# Nanobody substitutions against a Tissierellales head-tail connector protein

Target, a head-tail connector protein from Tissierellales (possibly a single domain of it): MINLQETKEWLRVDYDEDDTQIQLLIDTAETYLRDSIDDFDIKLVNDKFKNKAKLVMLVLVTNWYDNREFTELNVDEKVRYTINSLIQQMKHGYYGDINE

Starting nanobody: EVQLLESGGGLVQPGGSLRLSCAASGRIFPLLVLAWFRQAPGKERELVSEIDRKGSTKYADSVKGRFTISRDNSKNTLYLQMNSLKPEDTAVYYCNARLVVVGRRLDYWGQGTLVTVSS

Modelled complex:
Amino acid sequence: MINLQETKEWLRVDYDEDDTQIQLLIDTAETYLRDSIDDFDIKLVNDKFKNKAKLVMLVLVTNWYDNREFTELNVDEKVRYTINSLIQQMKHGYYGDINE
Amino acid sequence: EVQLLESGGGLVQPGGSLRLSCAASGRIFPLLVLAWFRQAPGKERELVSEIDRKGSTKYADSVKGRFTISRDNSKNTLYLQMNSLKPEDTAVYYCNARLVVVGRRLDYWGQGTLVTVSS
Repeated sequence: MINLQETKEWLRVDYDEDDTQIQLLIDTAETYLRDSIDDFDIKLVNDKFKNKAKLVMLVLVTNWYDNREFTELNVDEKVRYTINSLIQQMKHGYYGDINE
Repeated sequence: EVQLLESGGGLVQPGGSLRLSCAASGRIFPLLVLAWFRQAPGKERELVSEIDRKGSTKYADSVKGRFTISRDNSKNTLYLQMNSLKPEDTAVYYCNARLVVVGRRLDYWGQGTLVTVSS
């Protein structure tokens, strides 16, 4: 969904020393969304859903990366509220007729 | 997604030892909190031991001093060394991984491995 290079551009990181850690956070955000949202891969064909998923991932990775400890996967309170609202939209929103 | 596969269960005599392993799939293993649970027939599943991202451990009182939990992030593997086994340790042992994001918890479970302690 998001790759290492675009994530580093979002983070304004222009060095490579944290690439392994940043990739771990990308993978963690993706795993969480995929495993917590029913029909994730089916919904992903909808551009609104895809854009929300990308935004959620970038915001999570940014907040986790700024935490520097990586032990709690914590986000700021205002960010947590906004992210949870987006996740609820992704779980329950209308994304067109889903064909298999 | 995280898949967990336990191995190392079997039949062992009282006082014996057994080492359980749990292989995990995926690339997020270092961020998981890992645990062993067990369930004896007719009882509820209970926590045996837990190890966090930093390697800090917790043990149920009934296994302290006899069991040792460990993790190897380079091999994506969780271990449980069980020494001085007793008939009361007979149970199906389950590998558990936990991921908490934005206040929400996801648990991943293996299928379990049977440990029987019997003479």

The site was largely helical. Target Leu24, Thr28, Tyr32, Leu60, Trp64 and Ile83 offered packing surface, Asp27 and Asp35 supplied negative charge, and a loop presented Phe70, Thr71 and Leu73. The nanobody's CDR1 lay near Leu24 and Thr28, CDR2 met the loop, and CDR3 reached from Tyr32 to Asn84.

All structures were computed, as was every verdict on whether a substitution strengthened, weakened or preserved binding. Numbering is sequential along each chain, with no antibody scheme. Each candidate was made from, and compared with, the best design so far, called the template. Substitutions always refer to the nanobody.

1. Leu31 to Ser, in CDR1, gave a far poorer predicted binder. The leucine had packed against target Leu24, Thr28, Phe70 and Leu73, whereas the serine variant could not be placed reliably. A small polar side chain probably left this mostly hydrophobic patch unfilled.

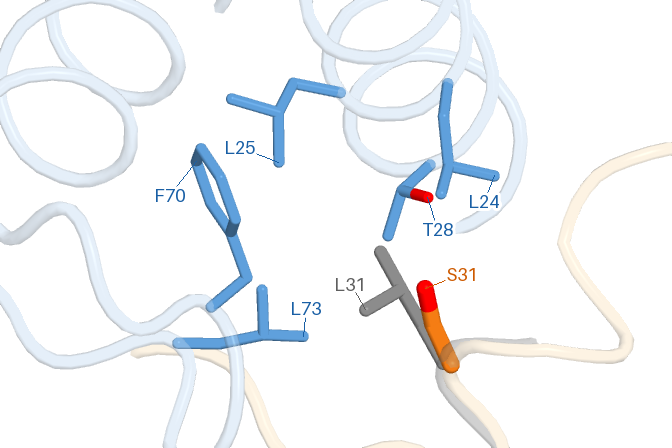
Leu31 to Ser overlaid on the template pose near target Leu24, Thr28, Phe70 and Leu73, with the old side chain gray, the new one orange and target residues blue. Throughout, dashed lines are the polar contacts of just the one model drawn; only those that persist from model to model count as bonds in the text.

2. With Arg27 to Val in CDR1 and Gly103 to Ser in CDR3, the candidate was a much poorer predicted binder. No dependable pose emerged. Arg27 had formed a salt bridge with target Asp27, which valine cannot do, while Gly103 had only grazed target Arg80. Either lost charge pairing or reduced loop flexibility could have been responsible.

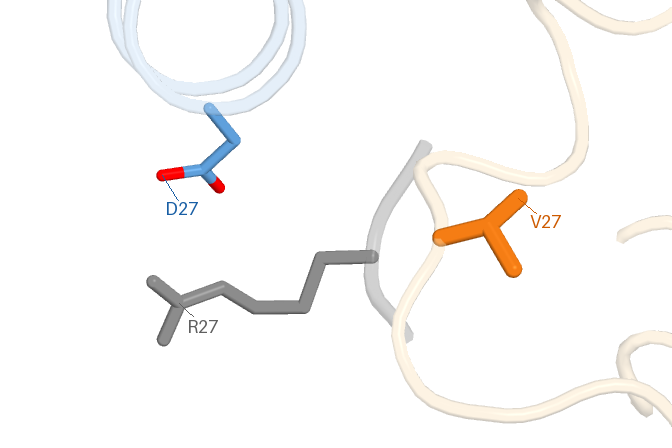
Arg27 to Val superimposed on the template pose beside target Asp27.

3. Arg104 to Pro, in CDR3, produced a better predicted binder. The arginine had packed on target Tyr32 but sat near the like charge of Lys91. Proline packed on target Asn84 and Ile87, and its backbone hydrogen-bonded to Tyr32. Nanobody Leu99 and Val100 gained contacts with target Trp64, although CDR1 lost some packing. Relief of repulsion and a stiffer loop may both have helped. This became the template.

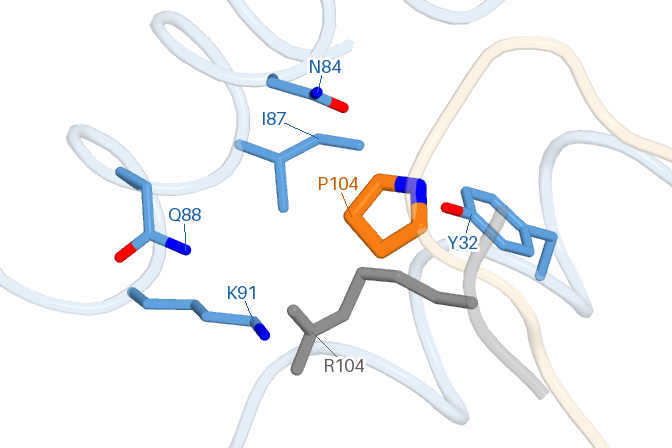
Arg104 to Pro with target Tyr32, Asn84, Ile87 and Lys91.

4. Gly103 to Pro made a far poorer predicted binder, with no credible pose. The glycine had only brushed target Tyr32, Leu60, Ile83 and Asn84, so lost contacts explained little. CDR3 may have needed a backbone conformation that proline cannot adopt, particularly next to Pro104.

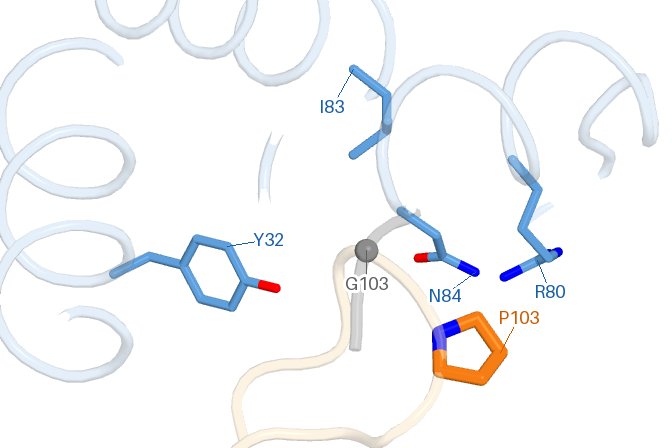
Gly103 to Pro placed on the template pose near target Tyr32, Arg80, Ile83 and Asn84.

5. A much poorer predicted binder resulted from Val33 to Ala in CDR1. Its position on the target was uncertain. Val33 had made no consistent target contact, so the contacts did not account for the loss; it may have supported the nanobody's own loops.

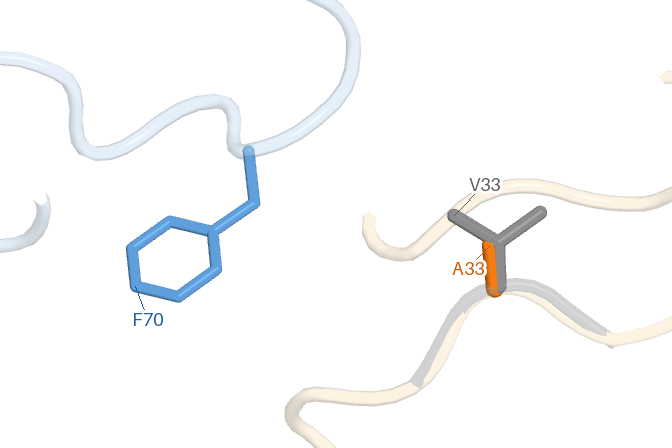
Val33 to Ala overlaid on the template pose, with target Phe70.

6. Leu31 to Met yielded a far better predicted binder. Methionine kept the packing on target Leu24 and Thr28, gave up Phe70, and reached Leu25 and Trp64. Nanobody Ile28 and Pro30 regained contact with target Asp27 and Leu24, respectively. The longer, flexible hydrophobic chain probably fitted this patch more closely than branched leucine. Met31 was carried forward.

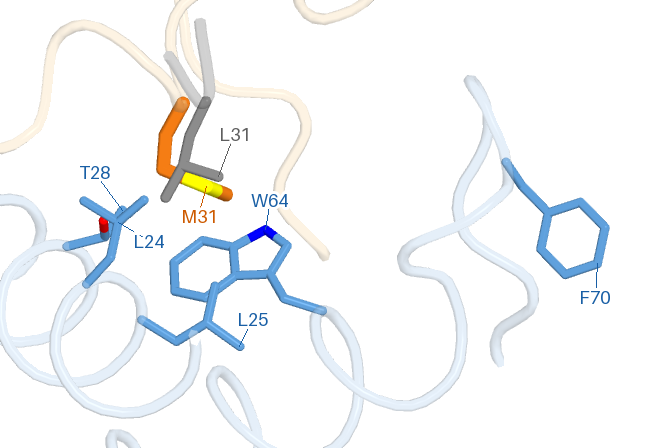
Leu31 to Met among target Leu24, Leu25, Thr28, Trp64 and Phe70.

7. Combining Arg27 to Asn with Lys54 to Arg, in CDR2, gave a much poorer predicted binder. The modelled placement was unreliable. Arg27 had paired with target Asp27, and Lys54 had packed on target Glu69. Since position 54 kept its charge, the missing salt bridge was the likelier cause, but the substitutions were not separated.

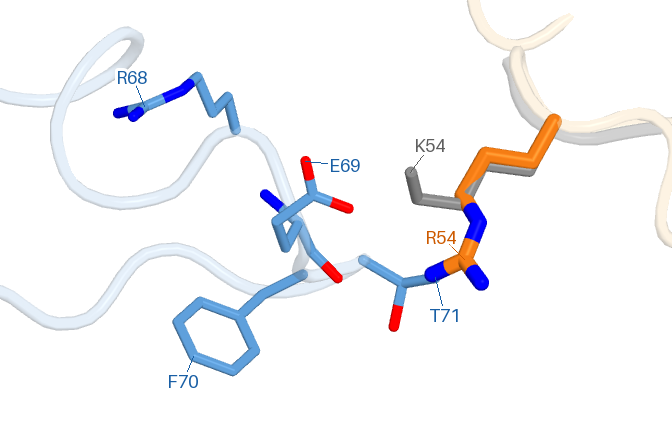
Lys54 to Arg superimposed on the template pose beside target Arg68, Glu69, Phe70 and Thr71.

8. The candidate carrying Leu99 to Tyr and Val102 to Ile, both in CDR3, was a better predicted binder. Tyrosine retained leucine's packing on target Thr28 and Tyr32 and added a hydrogen bond to the Tyr32 backbone. Isoleucine kept target Val75 and Ile83 and exchanged Arg80 for Leu60, Asn63 and Leu73. Nanobody Arg53 gained a hydrogen bond to the backbone of target Thr71, while Pro30 left target Leu24. Both larger side chains plausibly filled space, though neither could be credited alone. Both entered the template.

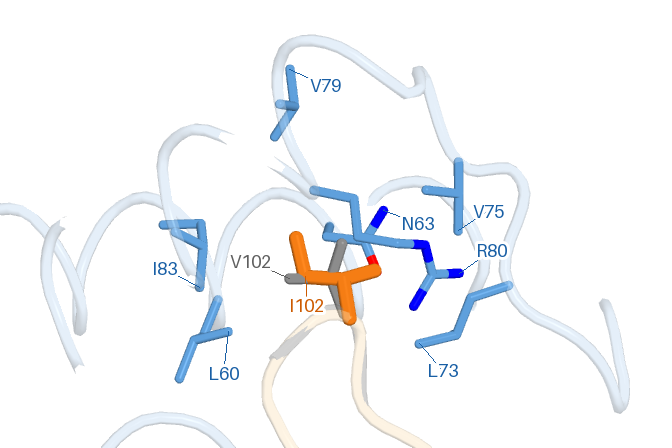
Val102 to Ile among target Leu60, Asn63, Leu73, Val75, Arg80 and Ile83.

9. Val100 to Pro, in CDR3, left an about equally good predicted binder. The backbone hydrogen bond to target Trp64 survived, but packing on Leu73 disappeared. Nanobody Asp52 gained a hydrogen bond to target Thr71, and Lys54 packed on target Glu69, perhaps compensating. The template kept Val100.

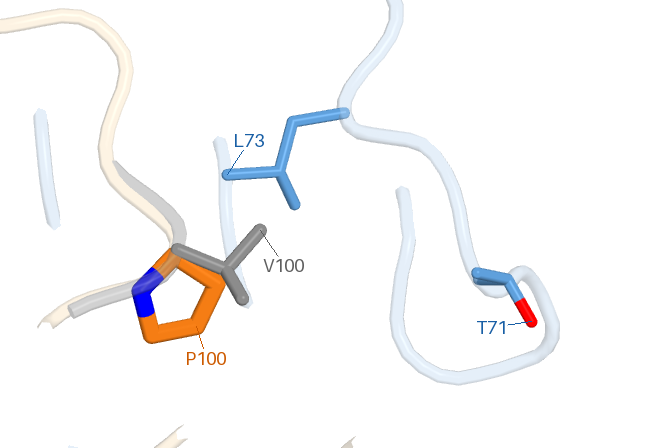
Val100 to Pro near target Thr71 and Leu73.

10. Tyr99 to Glu resulted in a far poorer predicted binder that lacked a trustworthy pose. Tyrosine had packed on target Thr28 and Tyr32 and bonded to the Tyr32 backbone. Both leucine and tyrosine had been accommodated here, suggesting that the surface favored uncharged bulk over a carboxylate that is costly to bury.

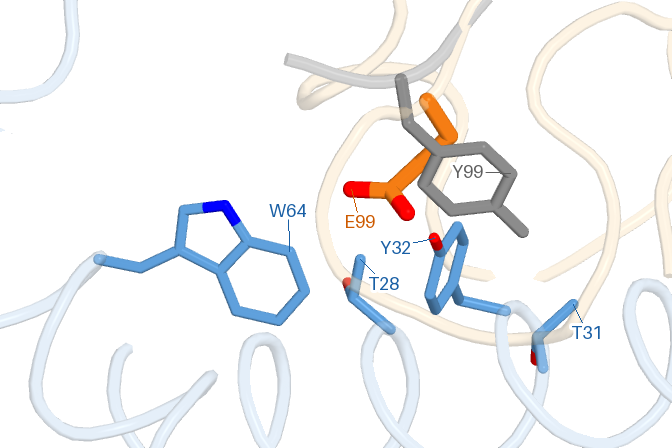
Tyr99 to Glu laid over the template pose near target Thr28, Thr31, Tyr32 and Trp64.

11. Pro104 to Arg, a reversion, gave a much poorer predicted binder. No convincing pose replaced the one in which proline packed on target Asn84 and Ile87 and made a backbone hydrogen bond to Tyr32. Renewed repulsion from target Lys91 may have contributed. Because the starting design had accommodated arginine, the intervening substitutions may have increased the reliance on proline.

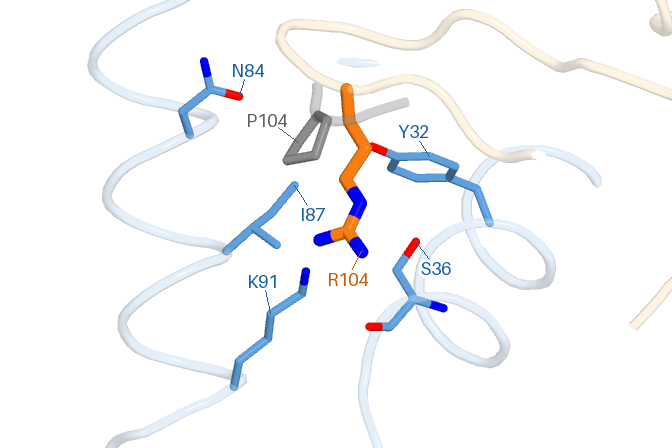
Pro104 to Arg overlaid on the template pose with target Tyr32, Asn84, Ile87 and Lys91.

12. A poorer predicted binder came from Ile28 to Leu in CDR1. Leucine still packed on target Asp27 and Thr31 but missed Thr28. Nanobody Arg27 added packing on target Asp27, yet Met31 lost target Trp64, and Arg53 lost its hydrogen bonds to the backbone of target Phe70 and Thr71. Moving the side-chain branch apparently shifted the fit well beyond this position.

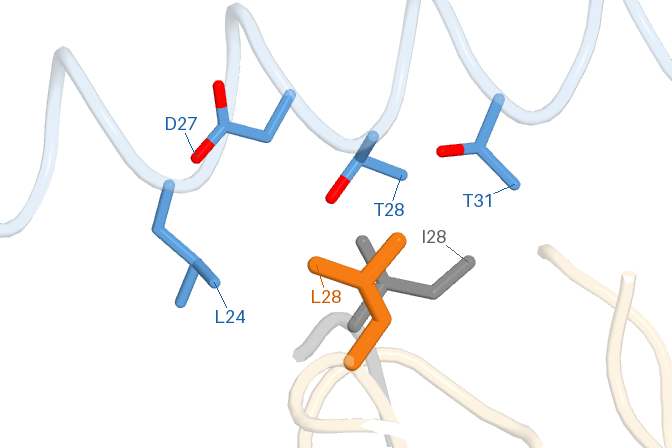
Ile28 to Leu beside target Leu24, Asp27, Thr28 and Thr31.

13. Together, Tyr99 to Ala and Ile102 to Val made a far poorer predicted binder. Alanine had no lasting target contact in place of tyrosine's packing and hydrogen bond. Valine returned to target Val75, Arg80 and Ile83, giving up Leu60, Asn63 and Leu73, and nanobody Val101 also lost target Leu60. Earlier templates had tolerated Val102, so lost bulk at position 99 probably mattered more, although it was not tested alone.

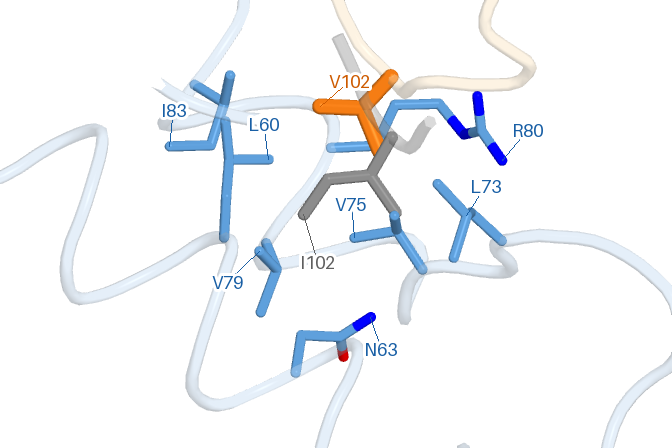
Ile102 to Val among target Leu60, Asn63, Leu73, Val75, Arg80 and Ile83.

14. With Arg27 to Met, the nanobody was a poorer predicted binder. The salt bridge to target Asp27 vanished, and methionine found no stable partner. Nanobody Ile28 gained target Leu24, but Arg53 and Tyr99 lost their hydrogen bonds to the target backbone. This isolated substitution suggested that a long side chain without the charge was insufficient.

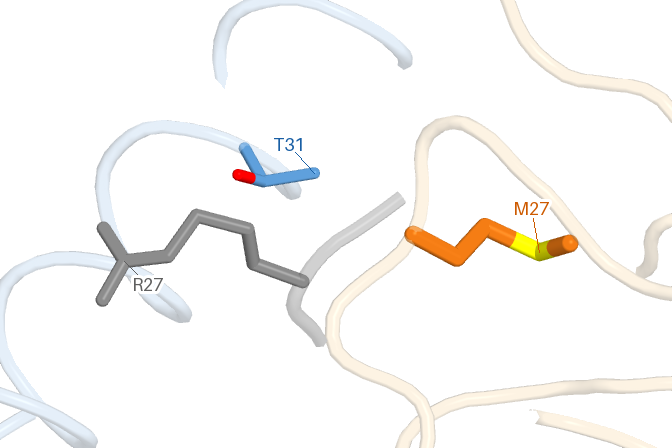
Arg27 to Met near target Thr31, with the template laid onto the new pose.

15. Asp52 to Asn, in CDR2, gave a comparable predicted binder. Aspartate had packed on target Thr71, which asparagine scarcely reached. Nanobody Lys54 took up packing on that threonine, while Arg53 lost its hydrogen bond to the threonine's backbone. The negative charge seemed dispensable, and the template was unchanged.

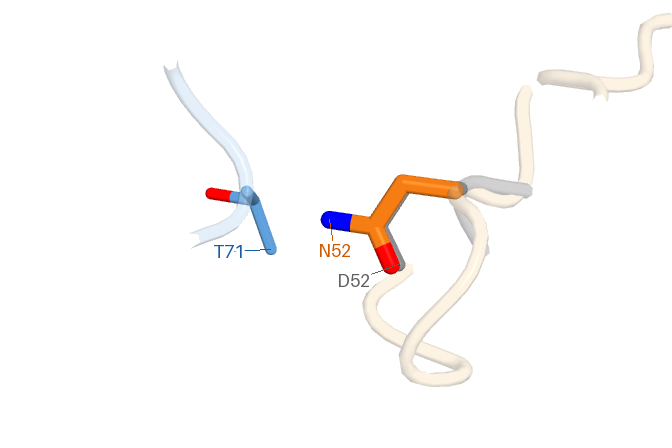
Asp52 to Asn beside target Thr71.

16. Lys54 to Tyr, paired with Tyr108 to Arg in CDR3, produced a poorer predicted binder. Where lysine had skimmed the target loop, Tyr54 packed on Phe70 and Thr71 and hydrogen-bonded to the backbone of Arg68 and Phe70. Arg108, despite its complementary charge, lost the packing and hydrogen bond that tyrosine had made with target Asp35. Nanobody Val2 and Tyr99 bonded to that aspartate instead, and Tyr99 gained target Thr31 but lost its bond to the Tyr32 backbone. These losses may have outweighed the gains, but the individual effects remained unresolved.

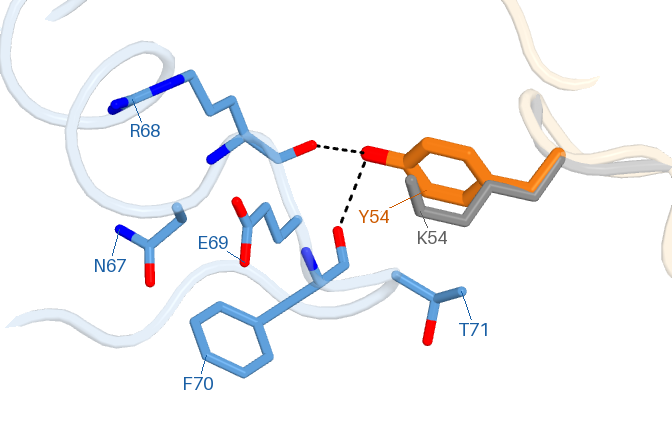
Lys54 to Tyr against target Asn67, Arg68, Glu69, Phe70 and Thr71.

The best design overall was candidate 8, carrying Met31, Tyr99, Ile102 and Pro104. It was a far better predicted binder than the starting nanobody, with a confidently modelled interface.

Final sequence: EVQLLESGGGLVQPGGSLRLSCAASGRIFPMLVLAWFRQAPGKERELVSEIDRKGSTKYADSVKGRFTISRDNSKNTLYLQMNSLKPEDTAVYYCNARYVVIGPRLDYWGQGTLVTVSS

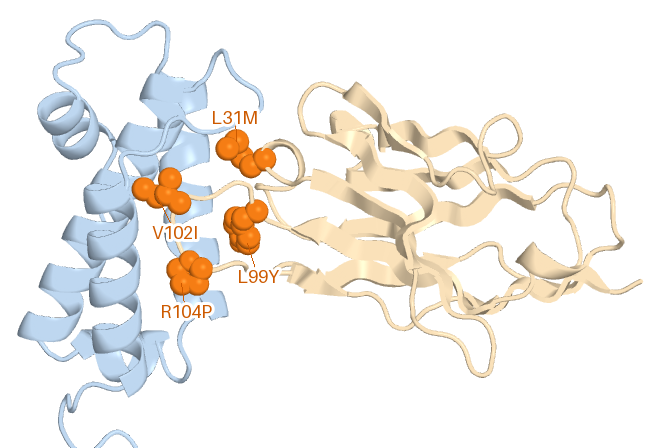
The final complex, with the target pale blue, the nanobody pale orange and side chains differing from the start shown as orange spheres.

For this target, the predictions favored closely fitted hydrophobic packing flanked by specific polar contacts. In CDR1, they favored flexible Met31 against target Leu24, Leu25 and Trp64, Ile28 against target Thr28, and positively charged Arg27 opposite target Asp27. In CDR3, the preferred arrangement placed bulky Tyr99 on target Thr28 and Tyr32, aliphatic Val101 and Ile102 around target Leu60, and uncharged Pro104 against target Asn84 and Ile87. Nanobody Arg53 bonded to the target loop's backbone, and Leu106 and Tyr108 covered target Asp35.

Nanobody positions 52 and 100 tolerated the substitutions tried. The predictions argued against a small polar residue at 31, an acidic or probably a very small one at 99, a neutral one at 27, leucine at 28 and arginine at 104. They also favored retaining Val33 and Gly103, even though neither made much contact with the target.